The target was a Nudix hydrolase domain-containing protein from the Patescibacteria group: MLIFGLTINKKQMRQFIQLMIFDEEKNHLLAVKRAESDTSFGGMWGLPGGGVIDGETIDFAAARELKEETNLEIKHISSEPFFELTPTLKGTQIHLIVKSASVQPGELNPNDKDIETISWITPEKLISSFIAFGIPTEAITKFQSKLKLLK

The starting binder was a nanobody, numbered here sequentially along its chain: QVQLVESGGGVVQTGDSLMLSCTVSGHISSNSLLGWFRQTPRKQREFVAAIRVIGGETIYGNSVKGRFTVSRDNAKNMVYLRMNSLKPEDTAVYFCAVLVFGIPGKNPLEFVDYWGQGTQVTVSS

The site combined a hydrophobic strand surface (Phe16, Ile94, Leu96), the stretch from Ile131 to Thr137, and loops carrying Phe41, Pro87 and Leu89. Charged target residues included Arg14, Arg34 and Glu36. The nanobody's CDR1 and CDR2 met the Ile131 stretch, while CDR3 reached across the site. Every structure and outcome described here came from prediction, and none was measured.

The first step put tryptophan in place of Phe101, in CDR3, and ranked worse. Phenylalanine had rested against the target's Pro87, Leu96 and Ile135. The variant could not be placed reliably, so it is only an inference that the larger ring crowded this hydrophobic patch.

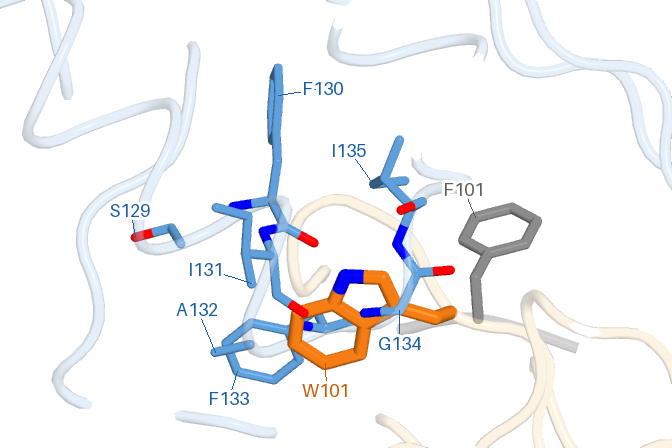
Tryptophan in place of Phe101, laid onto the parent pose near target residues Ser129 to Ile135, with the old side chain gray, the new one orange and the target blue. In every panel, a dashed line is a polar contact in that particular model; the discussion ignores those that don't recur across predictions.

Aspartate in place of Asn31, in CDR1, left the ranking about level. Both residues touched the target's Pro136 and hydrogen-bonded to the backbone of Thr137. Aspartate added a bond to the threonine side chain, but this brought no evident benefit, and asparagine stayed.

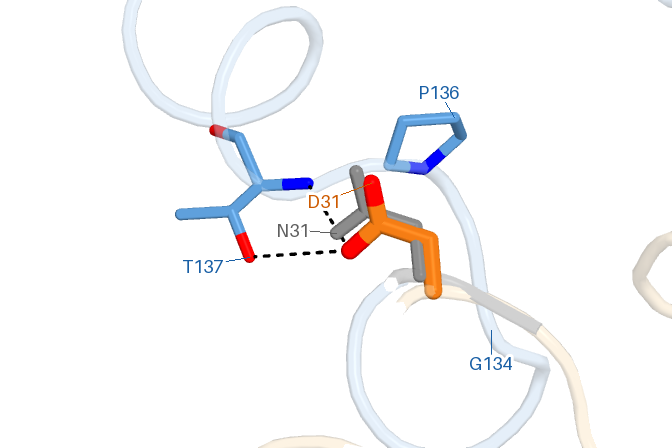
Aspartate in place of Asn31, beside target Gly134, Pro136 and Thr137.

Serine in place of Lys106, in CDR3, gave a far better predicted binder. Lysine had contacted the target's Gly50 and bonded to the Gly49 backbone, but it lay near the positive Arg34. Serine instead touched target Phe16 and made a backbone-to-backbone hydrogen bond with Phe41. A short, neutral side chain probably let the loop settle more easily, perhaps helped by the loss of charge repulsion. This variant became the parent sequence.

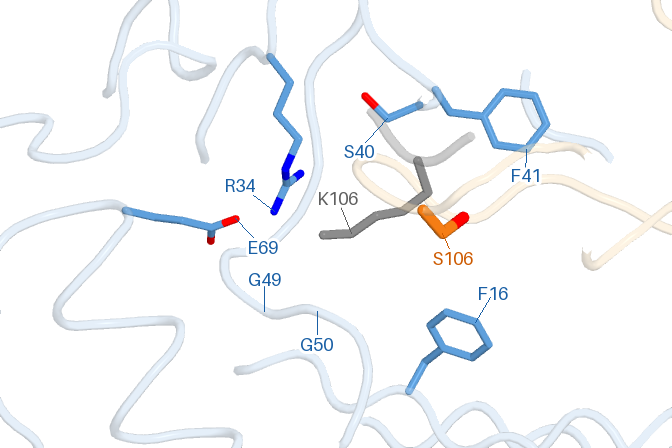
Serine in place of Lys106, with target Phe16, Arg34, Phe41, Gly49 and Gly50.

Tyrosine in place of Leu33, in CDR1, was strongly disfavored by the calculation. Like leucine, it lay against the target's Phe133, and it added a hydrogen bond to the Gly134 backbone. However, the pose shifted, and the binder's Asn31 lost its contact with target Pro136 and a bond to Thr137. The ring may have been too large for the original arrangement.

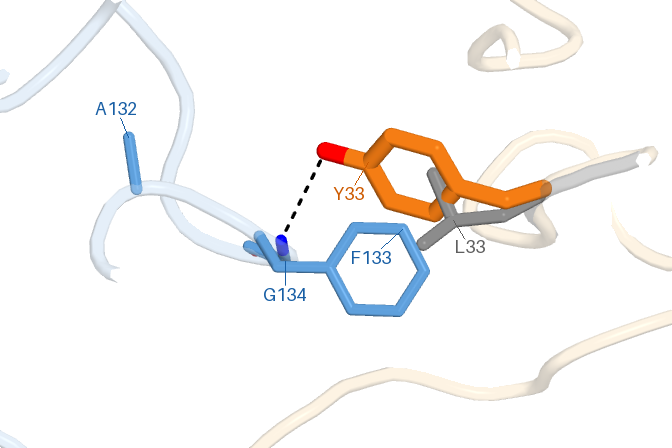
Tyrosine in place of Leu33, with the old binder laid onto the new pose, near target Ala132, Phe133 and Gly134.

With tyrosine in place of Gly105, in CDR3, the design ranked far worse. Glycine had made a backbone hydrogen bond with the backbone of target Phe41, and the variant had no dependable pose. Glycine allows turns that other residues make poorly, which this loop may have needed.

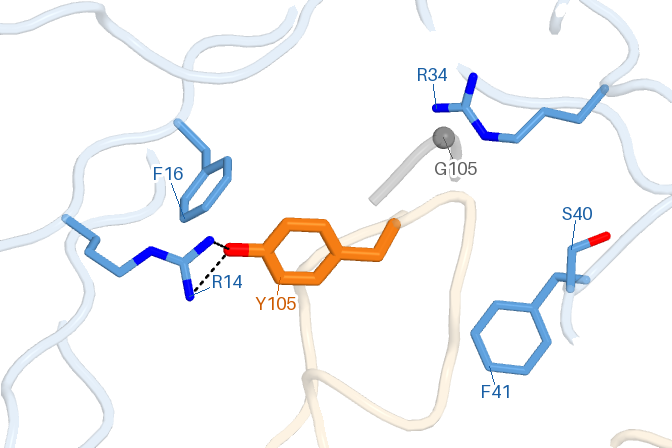
Tyrosine in place of Gly105, near target Arg14, Phe16, Arg34, Ser40 and Phe41.

Glutamine in place of Leu33 was computed to be highly unfavorable. Leucine had offered the target's Phe133 a nonpolar surface, and with the amide no trustworthy complex emerged. Together with tyrosine, this suggested that the position needed both moderate size and hydrophobic character.

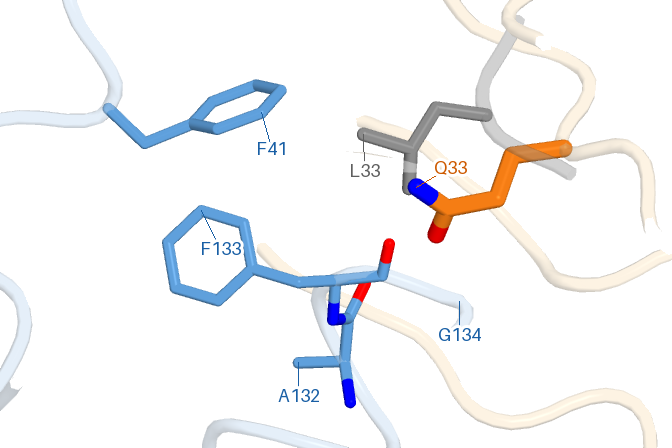
Glutamine in place of Leu33, near target Phe41, Ala132, Phe133 and Gly134.

Next came isoleucine in place of Phe111, in CDR3, a much poorer predicted binder. The ring had bridged the target's Phe16, Phe41 and Ile94. The variant's placement was uncertain, but a smaller, branched side chain plausibly could not cover the same aromatic-rich surface.

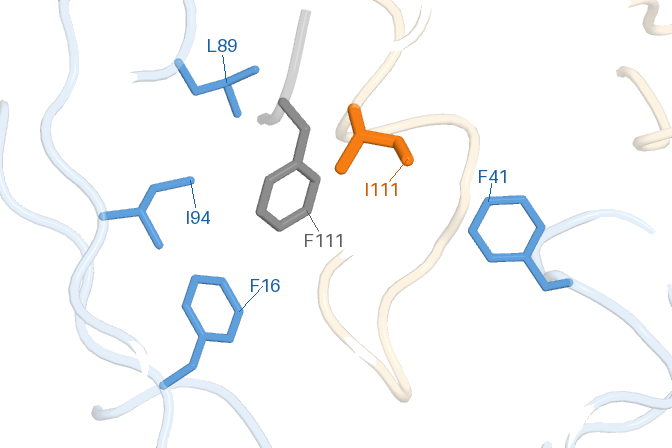
Isoleucine in place of Phe111, among target Phe16, Phe41, Leu89 and Ile94.

Glutamine in place of Glu57, in CDR2, ranked far better. Both residues lay against the target's Ile131 and Ala132, so the local contacts did not explain the gain. A neutral amide may cost less to shield from water than a carboxylate does. Elsewhere, the binder's Arg52 gained a bond to target Thr137, its Phe101 reached Ile94 and its Pro104 reached Trp45, although its Lys65 lost a salt bridge to Glu36. The parent sequence now carried Ser106 and Gln57.

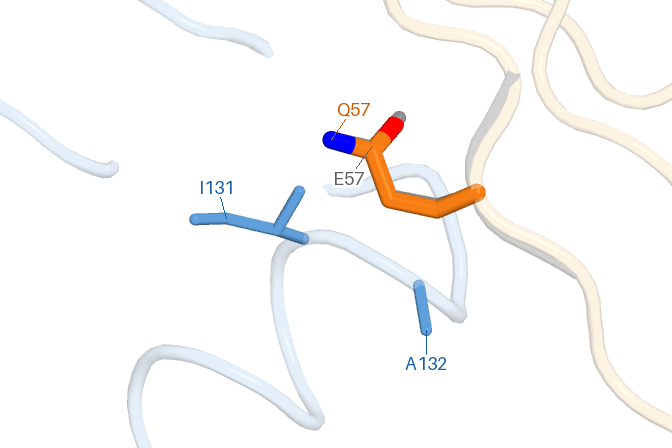
Glutamine in place of Glu57, with the old binder laid onto the new pose, beside target Ile131 and Ala132.

Lysine in place of Ser106, restoring the original residue, was heavily disfavored by the calculation. It kept serine's contact with target Phe16 and made a backbone bond with Phe41, but the binder's Asn31 and Arg52 lost bonds to Thr137, and its Leu33 left Gly134. No close approach to target Arg34 appeared this time, so that repulsion could not be the whole explanation. In both backgrounds, the long, charged side chain seemed to fit less well than serine.

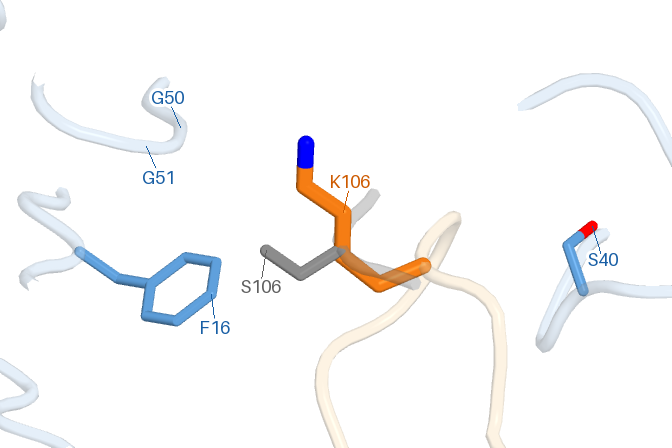
Lysine in place of Ser106, near target Phe16, Ser40, Gly50 and Gly51.

Glutamate in place of Pro104, in CDR3, ranked far worse. Proline had nestled against the target's Trp45, Gly46 and Phe133. Glutamate gave up Trp45, reached Met44, and formed hydrogen bonds and a salt bridge with Arg34. These apparently did not compensate for losing a compact, nonpolar ring that restrained the loop.

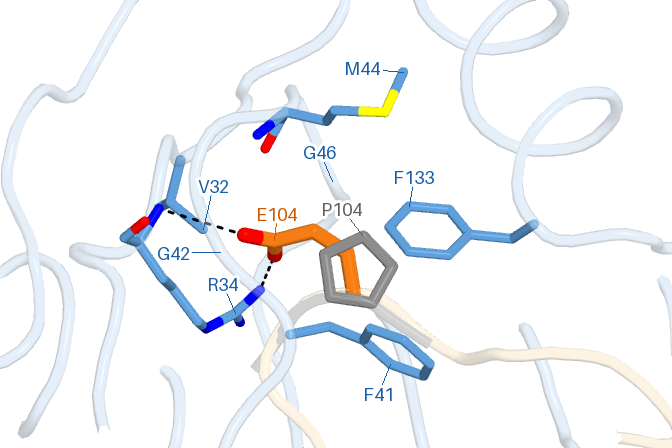
Glutamate in place of Pro104, with target Arg34, Met44, Gly46 and Phe133.

Leucine in place of Val100, in CDR3, made little difference to the ranking. Valine had touched the target's Leu89, whereas leucine touched Pro87 and Ile94. One hydrophobic arrangement seemed about as good as the other, and valine was retained.

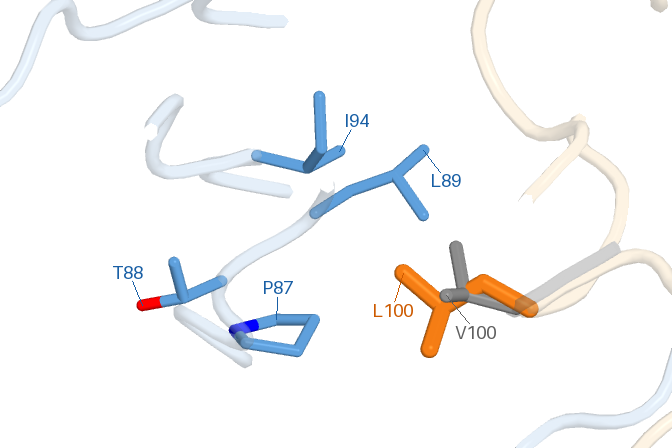
Leucine in place of Val100, near target Pro87, Thr88, Leu89 and Ile94.

A much poorer predicted binder resulted from tyrosine in place of Pro104. Tyrosine kept proline's partners and also reached the target's Val32, Arg34 and Met44, hydrogen-bonding to their backbones. Meanwhile, the binder's Asn31 and Arg52 lost bonds to target Thr137. As with glutamate, added contacts were not enough, suggesting that proline's small size and rigidity mattered more.

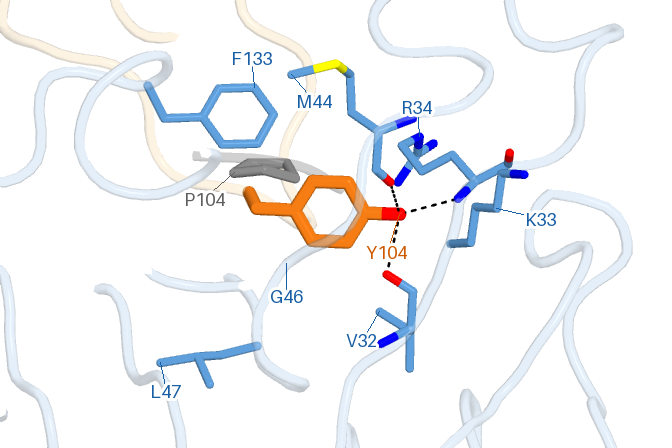
Tyrosine in place of Pro104, with target Val32, Arg34, Met44, Gly46 and Phe133.

Valine in place of Gly102, in CDR3, was computed to be strongly unfavorable. It preserved glycine's backbone bond with the target's Phe133 and added contact with Phe41 and Phe133. However, the binder's Phe47 came away from target Phe41, and its Pro104 from Trp45 and Gly46. The new side chain probably acted as a wedge, displacing its neighbors.

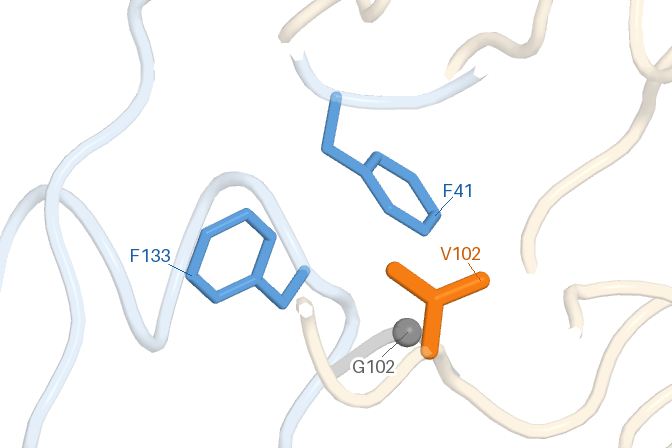
Valine in place of Gly102, beside target Phe41 and Phe133.

Tyrosine in place of Gly105, now in the parent sequence containing Gln57, again ranked far worse. Here glycine's backbone partner was the target's Ser40. Tyrosine lost that bond, lay against Val32, Arg34, Gly46 and Gly49, and bonded to the backbones of Gly49 and Gly50. The binder's Pro104 left target Trp45 and its Ser106 left Phe16, as though the loop had moved to accommodate the ring.

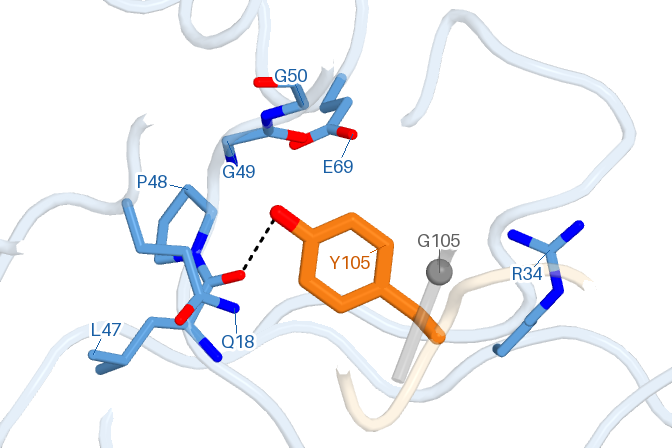
Tyrosine in place of Gly105, near target Gln18, Arg34, Gly49, Gly50 and Glu69.

Asparagine in place of Gly105 was also disfavored by the calculation, though less severely. It exchanged the backbone bond with target Ser40 for hydrogen bonds to Arg34, Glu69 and the backbones of Leu47 and Gly49, while the binder's Arg52 lost its bond to Thr137. Both side chains tried here seemed to disturb a fit that glycine allowed, the larger one more so.

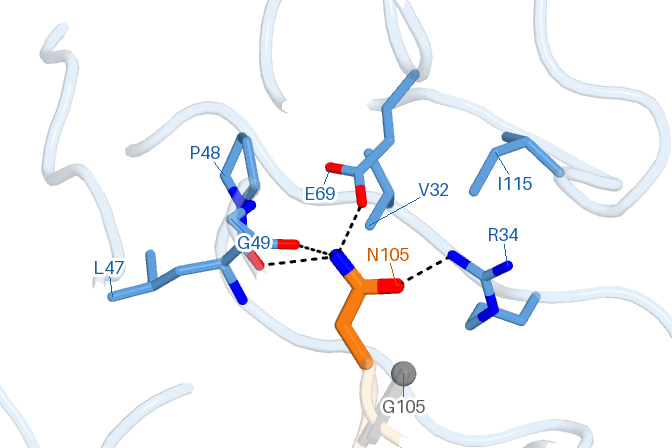
Asparagine in place of Gly105, with target Arg34, Leu47, Gly49 and Glu69.

The best design overall carried serine in place of Lys106 and glutamine in place of Glu57. It ranked far better than the start, with a confidently predicted interface, and had this sequence: QVQLVESGGGVVQTGDSLMLSCTVSGHISSNSLLGWFRQTPRKQREFVAAIRVIGGQTIYGNSVKGRFTVSRDNAKNMVYLRMNSLKPEDTAVYFCAVLVFGIPGSNPLEFVDYWGQGTQVTVSS

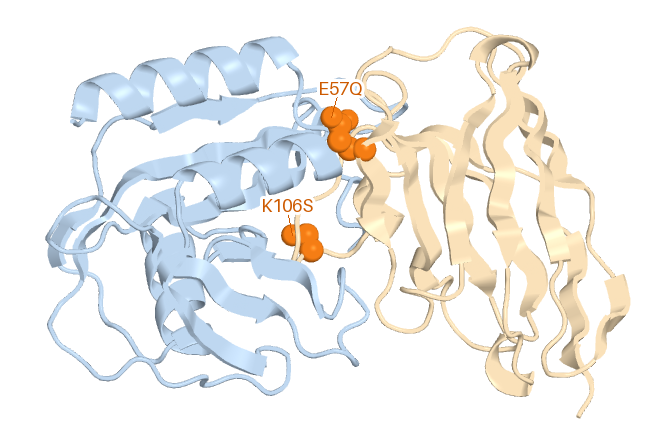
The whole final complex, with the target pale blue, the binder pale orange and the side chains that differ from the start as orange spheres.

For this target, the predictions favored a closely fitted, largely hydrophobic CDR3. The binder's Phe101 covered the target surface around Pro87, Ile94 and Ile135, and its Phe111 covered Phe16 and Ile94, with valine or leucine acceptable at position 100. The loop did best with glycine at 102 and 105, whose backbones bonded to target Phe133 and Ser40, proline at 104 against Trp45, and small, neutral serine at 106.

Outside CDR3, the predictions favored leucine at binder position 33 against target Phe133, and neutral glutamine at 57 beside Ile131 and Ala132. Position 31 accepted asparagine or aspartate. Bonds from that residue and the binder's Arg52 to target Thr137 were lost in several poorer variants, so they appeared worth preserving. The changes to avoid were lysine at 106, a negative charge at 57, tyrosine or glutamine at 33, resizing the side chain at 101 or 111 as tryptophan and isoleucine did, and added bulk at 102, 104 or 105, even when it offered new hydrogen bonds or a salt bridge.